# Fitting an antibody Fv to a helix-and-loop surface of ClpS

The surface this antibody covers is a patch of helices and adjoining loops, where phenylalanine, methionine, alanine and proline lie among acidic side chains. It belongs to the ATP-dependent Clp protease adapter protein ClpS from an unclassified Rhizobium.

Target sequence: MSDNDIALKPKARSKPKLDRPKLYKVILVNDDFTPREFVIMVLKAVFRMSEETGYRVMLTAHKLGTSVVVVCAKDIAETKAKEAVDFGKEAGFPLMFVTEPEE

Starting Fv: VH: EVQLQESGPSLVKPSQTLSLTCSVTGDSVRKGLWNWIRKFPGNKLEYMGYIFRIGFTSYNPSLESRISITRDTSKNQYYLQLNSVTTEDTATYFCARLARAEGEDYWGQGTTLTVSS VL: QAVVTQESALTTSPGETVTLTCRSSTGAITKNQYINWVQEKPDHLFTGLIGGTSIRFPGVPARFSGSLIGDKAALTITGAQTEDEAIYFCALMSFQGPVFGGGTKLTVL

Modelled complex:
Amino acid sequence: MSDNDIALKPKARSKPKLDRPKLYKVILVNDDFTPREFVIMVLKAVFRMSEETGYRVMLTAHKLGTSVVVVCAKDIAETKAKEAVDFGKEAGFPLMFVTEPEE
Amino acid sequence: EVQLQESGPSLVKPSQTLSLTCSVTGDSVRKGLWNWIRKFPGNKLEYMGYIFRIGFTSYNPSLESRISITRDTSKNQYYLQLNSVTTEDTATYFCARLARAEGEDYWGQGTTLTVSS
Amino acid sequence: QAVVTQESALTTSPGETVTLTCRSSTGAITKNQYINWVQEKPDHLFTGLIGGTSIRFPGVPARFSGSLIGDKAALTITGAQTEDEAIYFCALMSFQGPVFGGGTKLTVL
Repeated sequence: MSDNDIALKPKARSKPKLDRPKLYKVILVNDDFTPREFVIMVLKAVFRMSEETGYRVMLTAHKLGTSVVVVCAKDIAETKAKEAVDFGKEAGFPLMFVTEPEE
Repeated sequence: EVQLQESGPSLVKPSQTLSLTCSVTGDSVRKGLWNWIRKFPGNKLEYMGYIFRIGFTSYNPSLESRISITRDTSKNQYYLQLNSVTTEDTATYFCARLARAEGEDYWGQGTTLTVSS
Repeated sequence: QAVVTQESALTTSPGETVTLTCRSSTGAITKNQYINWVQEKPDHLFTGLIGGTSIRFPGVPARFSGSLIGDKAALTITGAQTEDEAIYFCALMSFQGPVFGGGTKLTVL
């Protein structure tokens, strides 16, 4: 029985979201030394982007200073950011990825 | 310490394919950026190209139609192939691990290859 | 592709300061471009000296320094020694690898 004429109180609900993991952004930071083709290669290799998506992310970082690469769990975000930075380090580029909480 | 050593034939005939091997010790070719460079008679150096992680390659545009750089991680070696050679490809060939800003360079001893009939 | 130009030869004496230069055909060399320096001694003994325009590689004597001077890059040897007699190449570092200069033969008499 559903009756809209009865004074209905809002039903109190337990909060179902208390154990969702906190998410983190991985952010590509623009720099003037790392070639565009290298940035795209790293985005494909580490973050599994298509060529097209990698180009768009790289171009956003170039235009705006930063670009969000992925949002994921903290440990995955930090691991992938470190791997991507290590690609740059091994090739001698100052390629930078950082992590920050998503709010 | 990283060490690199070139090997291959010292003589190749025109129109044939030059093939050289770089044997690496002290580090893995799986990671890092691994280069080929040649020095012509008359002291001119020419950068040829590199192989990097996941097999990514980059070549000097002047050689792009003829060059191939590959690797075998199980042997810890990487390779140069240059097709359709002429006498102008006569040079001493070097494999190298080069820094861009920080780090250090490692050069092989070089191997001289002559292209002649 | 850029053409990188160096002095073909320079002569100095032990104890003197000598500066080798490196110029690009595409314009002034800027702080956003890395110029590396490498030394060649007989027989094909290559030793990296400078990376990132001004950073000495480990083990390189302090008398070697790299800089930008005007629109060129420079390698300065402060207090040259007889063992510094060698050929010095600069390299403009790019995505497709270094572009080497023609090399400067340094003689120390």

Antibody residues are labelled HC (heavy chain) or LC (light chain), and unlabelled residues belong to ClpS. Numbering is sequential along each chain. The target's helices present E37, F38, M41, A45, F87, E90 and A91, while its loops present D32 to P35 and G92 to P94.

All structures and outcomes here are predicted by a model, and real binding may differ. Each mutant is compared with the template, the best design so far, which is initially the starting Fv.

## LC Y34->F

LC Y34->F, in CDR-L1, is predicted to be tolerated, with no clear gain or loss. Tyrosine rests against F33, and phenylalanine does the same. The hydroxyl therefore seems to add little to this aromatic contact. The template keeps its tyrosine.

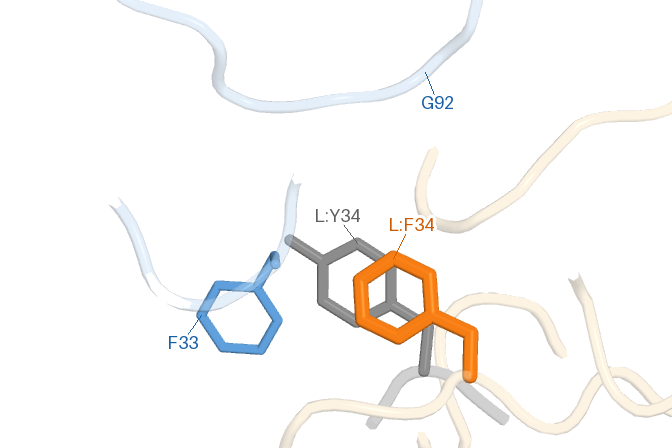
LC Y34->F, with the old side chain in gray, the new one in orange, and target residues F33 and G92 in blue. These views use one predicted model apiece and draw its polar contacts as dashes; some don't hold up in repeat predictions, and the text doesn't count them.

## HC R53->L

The CDR-H2 mutation HC R53->L is predicted to weaken binding. Arginine forms salt bridges with E83 and E90 and lies against F87 and E90, whereas the leucine mutant cannot be placed reliably on the target. Leucine is shorter and uncharged, so lost charge pairing is a likely cause. Arginine stays.

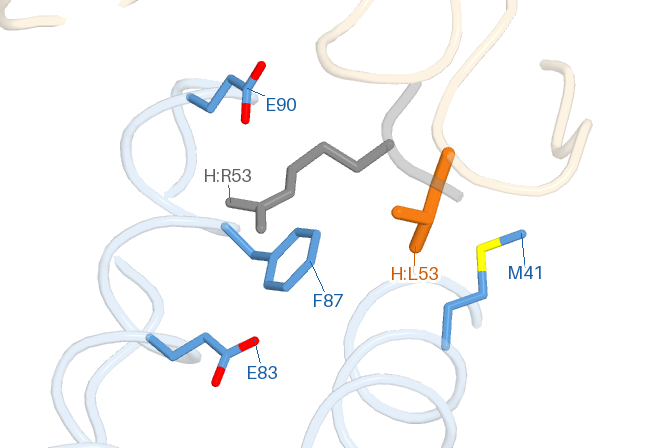
HC R53->L near target residues M41, E83, F87 and E90.

## HC F52->I

HC F52->I, also in CDR-H2, is inferior by the score and is dropped. The phenylalanine ring nestles among F38, M41, F87, E90 and A91, spanning the helical part of the site. With isoleucine, the arrangement of the complex becomes uncertain. A smaller, branched side chain probably cannot cover the same area, even though it is also hydrophobic.

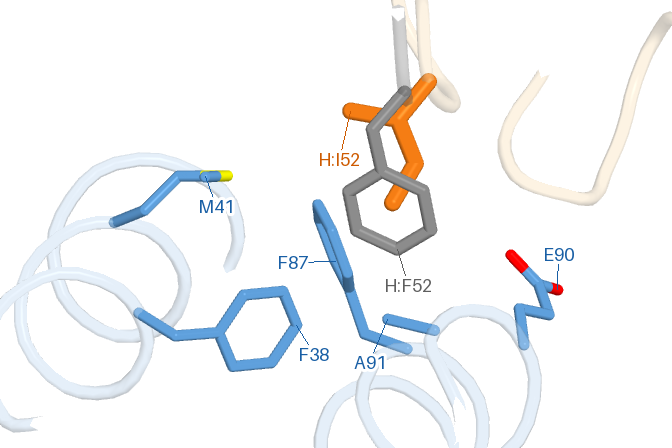
HC F52->I among target residues F38, M41, F87, E90 and A91.

## HC R97->K

At the base of CDR-H3, HC R97->K leaves predicted binding about the same. Arginine only grazes E90, and lysine makes no consistent contact with ClpS. Exchanging one positive side chain for another appears to matter little at this margin of the interface, and the template is unchanged.

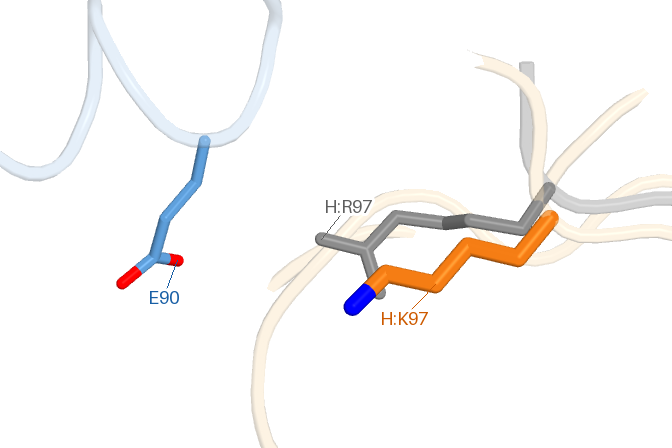
HC R97->K shown with target residue E90.

## HC G32->N

The CDR-H1 mutant HC G32->N is about level with the template by the score. Glycine hydrogen-bonds to E90 through its backbone. Asparagine preserves that bond, which needs no particular side chain, and also leans against E90. The added contact brings no evident benefit, so glycine remains.

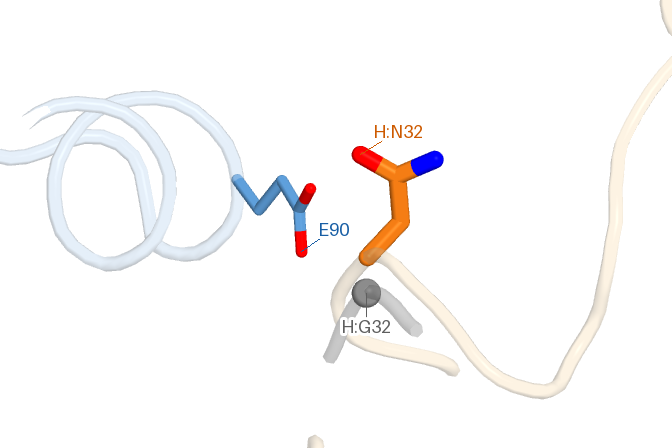
HC G32->N beside target residue E90.

## LC F95->K

In CDR-L3, LC F95->K is predicted to strengthen binding greatly. Phenylalanine touches P35, E37 and F38. Lysine keeps only the contact with P35, and the antibody shifts on the target. HC F56 now reaches E37 and F38, and HC R100 meets E90. In exchange, E90 loses its contact with HC K31 and its hydrogen bond to the HC G32 backbone, and HC F52 leaves A91.

Removing the rigid ring may let the whole Fv settle more favorably. A positive charge may also suit the neighborhood of D32 and E37, although no salt bridge appears. A residue can thus touch less of the target while the design improves. This mutant becomes the template.

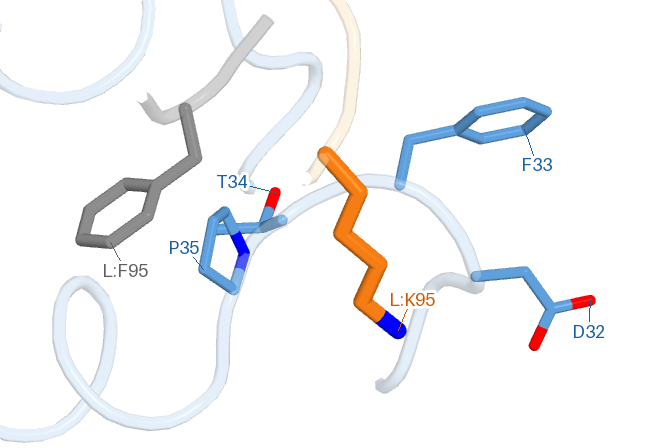
LC F95->K by target residues D32, F33, T34 and P35, with the old binder superimposed on the new pose.

## LC M93->R

LC M93->R, nearby in CDR-L3, is inferior to the new template by the score. Methionine sits against G92, while arginine hydrogen-bonds to that residue's backbone. Elsewhere, HC G32 regains its bond to E90, HC F52 returns to A91, and HC R100 trades E90 and A91 for P94. HC I54 also loses A45.

The new hydrogen bonds apparently do not repay the lost packing, or the cost of bringing a charge against a mostly nonpolar loop. Methionine is retained.

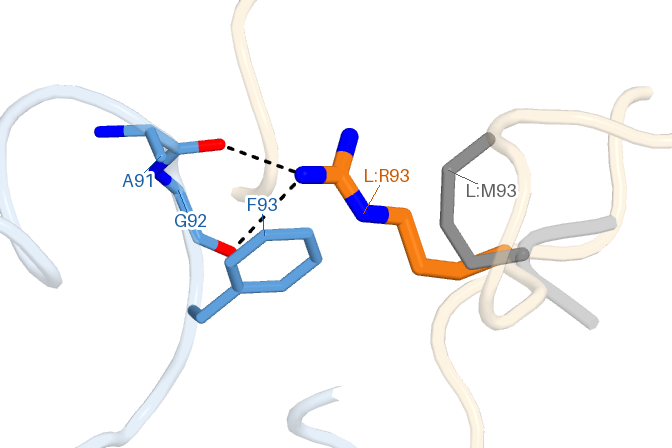
LC M93->R near target residues A91, G92 and F93, with the old binder superimposed on the new pose.

## HC R53->L again

Made on the current template, HC R53->L is predicted to be severely damaging. Here arginine lies against F87 and forms a salt bridge with E90, and leucine again leaves the complex without a dependable arrangement. The penalty is larger than before, perhaps because the salt bridge matters more once HC K31 and HC G32 have let go of E90. Arginine is kept.

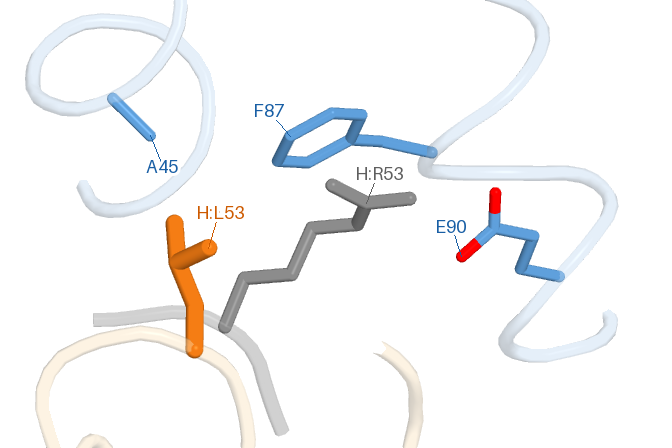
HC R53->L near target residues A45, F87 and E90, with the mutant overlaid on the template's pose.

## HC I54->L

HC I54->L, in CDR-H2, is predicted to weaken binding and is not adopted. Isoleucine touches both M41 and A45 along a target helix, but leucine reaches only A45. The side chains are isomers, so the difference probably lies in shape: branching close to the backbone seems to fit this surface better.

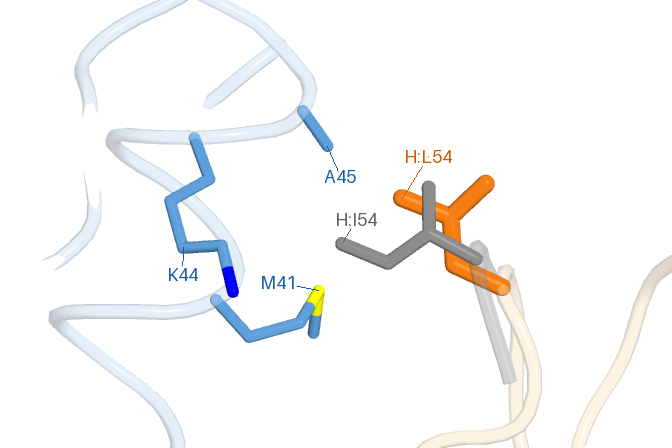
HC I54->L alongside target residues M41, K44 and A45.

## LC N32->M

With LC N32->M in CDR-L1, the design is far inferior by the score. Asparagine rests on F33, while the methionine mutant yields no trustworthy placement. A hydrophobic residue might seem a natural partner for the target's ring, but its extra length or the loss of the polar amide may disturb the antibody loop. Asparagine stays.

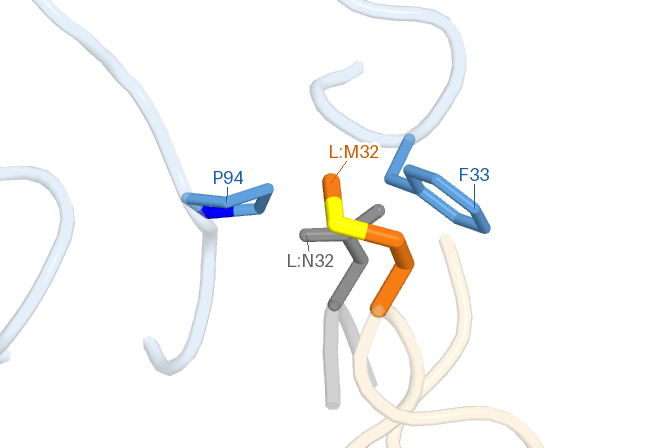
LC N32->M near target residues F33 and P94, with the mutant overlaid on the template's pose.

## HC Y50->R

HC Y50->R, at the start of CDR-H2, is predicted to be damaging. Tyrosine only brushes F38, A91 and F93. Arginine presses against A91 and hydrogen-bonds to its backbone. Around it, HC L33 gains E90 and HC F52 gains A91, but HC F52 loses F87 and E90, and HC F56 loses F38. The disrupted aromatic packing plausibly outweighs the new bond, and the template keeps tyrosine.

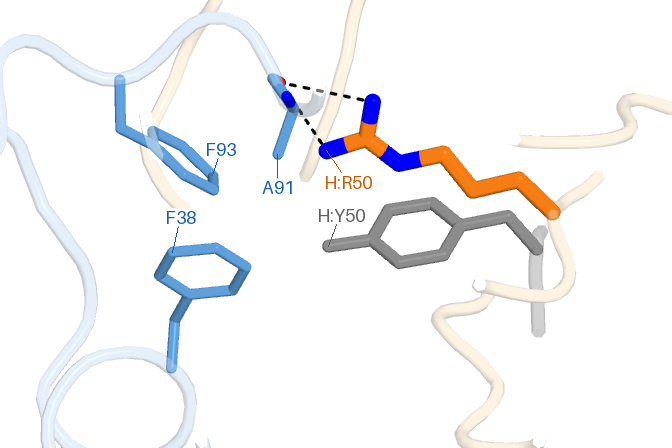
HC Y50->R facing target residues F38, A91 and F93.

## HC R100->K

In CDR-H3, HC R100->K is predicted to weaken binding. Arginine lies across E90, A91 and G92, where a target helix turns into a loop. Lysine holds A91 and G92 but gives up E90. Positive charge alone seems insufficient, and arginine's longer reach and flat guanidinium group may be what fits. The mutation is set aside.

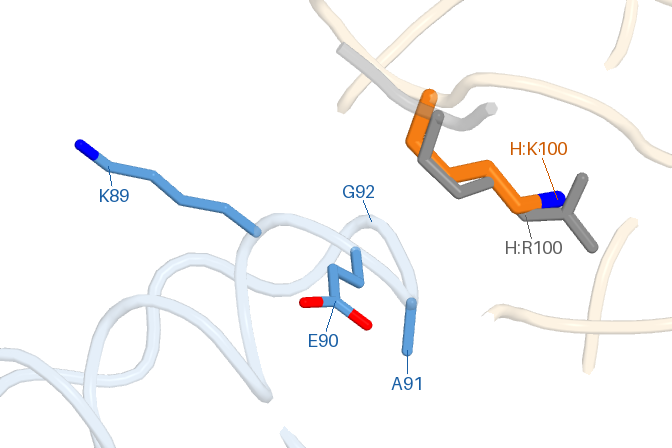
HC R100->K beside target residues K89, E90, A91 and G92.

## HC R100->Y

HC R100->Y gives a mutant that is much inferior by the score. In place of arginine's contacts with E90, A91 and G92, there is no reliable binding geometry to inspect. A stiff, neutral ring may be unable to follow the end of the helix as a flexible cation can. The template stands.

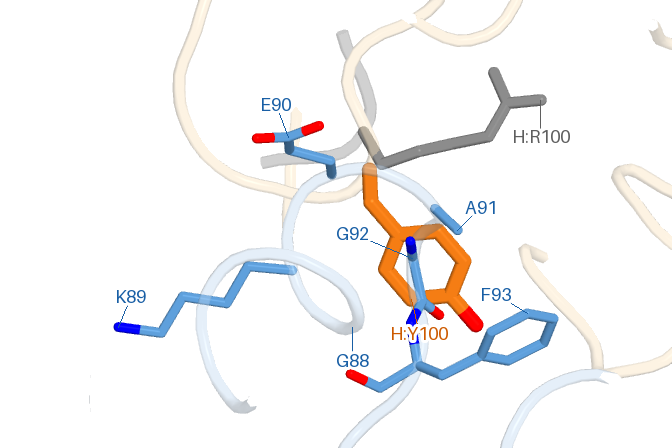
HC R100->Y along target residues G88 to F93, with the mutant overlaid on the template's pose.

## LC K95->W

Back in CDR-L3, LC K95->W is predicted to weaken binding sharply. Lysine touches P35, whereas with tryptophan the antibody's position is poorly defined. Tryptophan removes the charge and brings a ring even larger than the original phenylalanine, which supports the idea that aromatic bulk fits badly beside this target loop. Lysine remains.

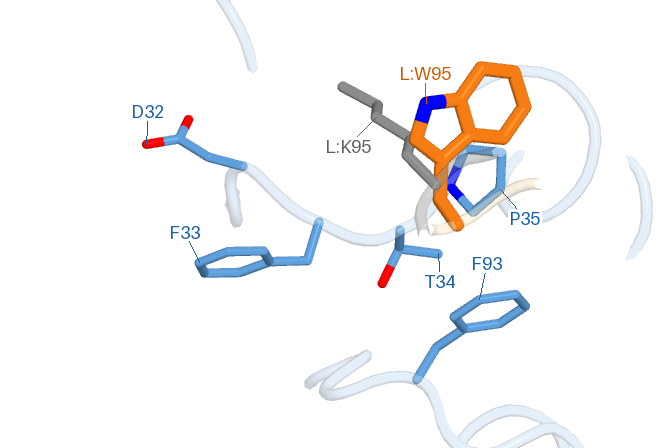
LC K95->W near target residues D32 to P35 and F93.

## HC F52->A

The CDR-H2 mutation HC F52->A is predicted to be highly damaging and is discarded. In this template the ring contacts F38, M41, F87 and E90. Cutting it back to a methyl group leaves no convincing model of the complex. Together with the isoleucine result, this suggests that the helical patch needs a broad aromatic side chain.

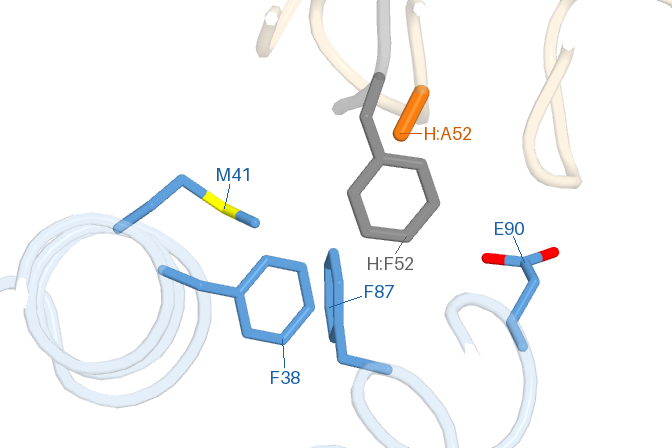
HC F52->A among target residues F38, M41, F87 and E90.

## LC K95->Y

LC K95->Y is far inferior to the template by the score. Lysine's contact with P35 again gives way to an uncertain placement, so a polar hydroxyl does not appear to make a ring acceptable. Phenylalanine, tryptophan and tyrosine all trail lysine, though these comparisons cannot separate shape from charge. Lysine is carried forward.

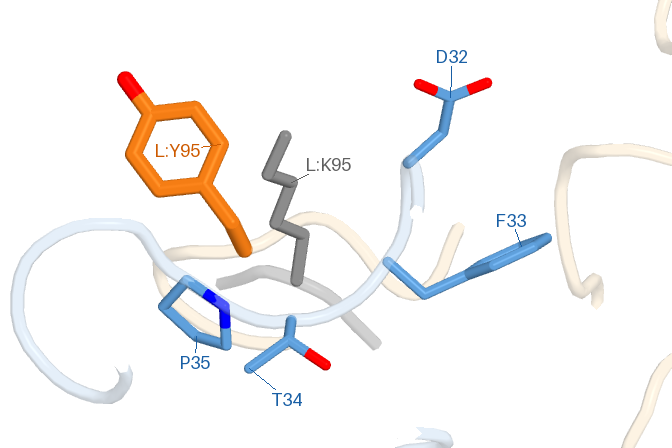
LC K95->Y by target residues D32, F33, T34 and P35.

## HC L98->I

HC L98->I, in CDR-H3, is predicted to be advantageous. Leucine has no lasting contact with the target, and isoleucine only skims E90. The clearer changes lie elsewhere, as HC F52 regains A91 and LC N32 reaches P94. The benefit is probably indirect, with branching near the backbone adjusting how CDR-H3 supports the neighboring loops. This mutant, which also carries LC K95, becomes the template.

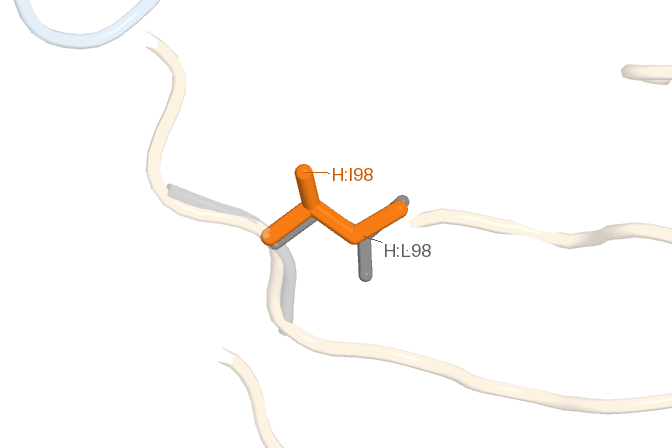
HC L98->I, with no target residue near enough to be drawn.

## HC R100->L

On this template, HC R100->L is predicted to weaken binding greatly. Arginine covers E90, A91 and G92, while leucine turns to F33, G92, F93 and P94, and the antibody shifts. HC K31 and the HC G32 backbone return to E90, and HC L33 gains F93. However, HC I54 loses A45, and LC N32 loses both F33 and P94.

Leucine finds hydrophobic partners, but seemingly at the expense of the overall fit. As with lysine and tyrosine, the template keeps arginine.

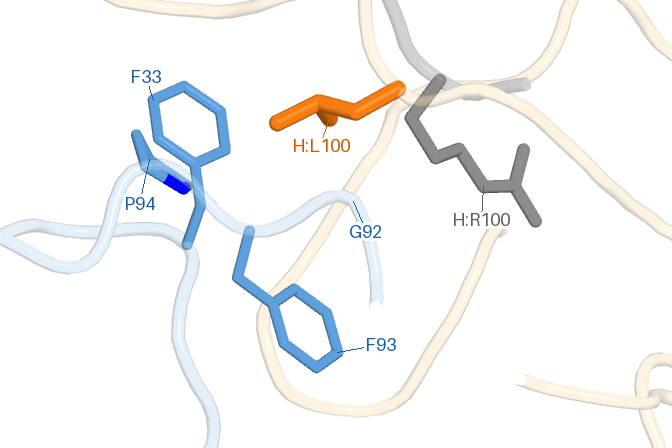
HC R100->L near target residues F33, G92, F93 and P94, with the old binder superimposed on the new pose.

## The resulting Fv

The best design overall combines LC F95->K and HC L98->I. It is far superior to the starting Fv by the score, and its interface is predicted with moderate confidence.

Final Fv: VH: EVQLQESGPSLVKPSQTLSLTCSVTGDSVRKGLWNWIRKFPGNKLEYMGYIFRIGFTSYNPSLESRISITRDTSKNQYYLQLNSVTTEDTATYFCARIARAEGEDYWGQGTTLTVSS VL: QAVVTQESALTTSPGETVTLTCRSSTGAITKNQYINWVQEKPDHLFTGLIGGTSIRFPGVPARFSGSLIGDKAALTITGAQTEDEAIYFCALMSKQGPVFGGGTKLTVL

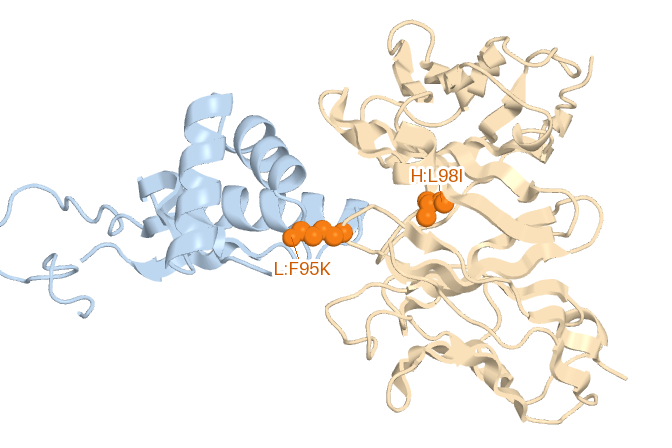
The whole final complex, with ClpS in pale blue, the Fv in pale orange, and the side chains from LC F95->K and HC L98->I as orange spheres.

## What ClpS wants from a binder

On the helices, the predictions favor a closely fitted CDR-H2. An aromatic ring at HC 52 spans F38, M41, F87, E90 and A91, arginine at HC 53 pairs with E90, and isoleucine at HC 54 covers M41 and A45. HC F56 extends this packing over E37, F38 and M41, though no mutant tests it. In CDR-H3, arginine is preferred at HC 100 against the helix end, and isoleucine at HC 98 appears to help indirectly.

On the loops, the predictions favor compact asparagine at LC 32 against F33 and P94, uncharged methionine at LC 93 against G92 and F93, and flexible, positive lysine at LC 95 beside P35.

They disfavor aromatic rings at LC 95, smaller aliphatic residues at HC 52, leucine at HC 53 or HC 54, methionine at LC 32, and every replacement tried at HC 100. They also disfavor arginine at HC 50 or LC 93, where a new hydrogen bond comes with lost packing elsewhere. On this surface, a local contact is best judged by what happens to the rest of the modelled interface.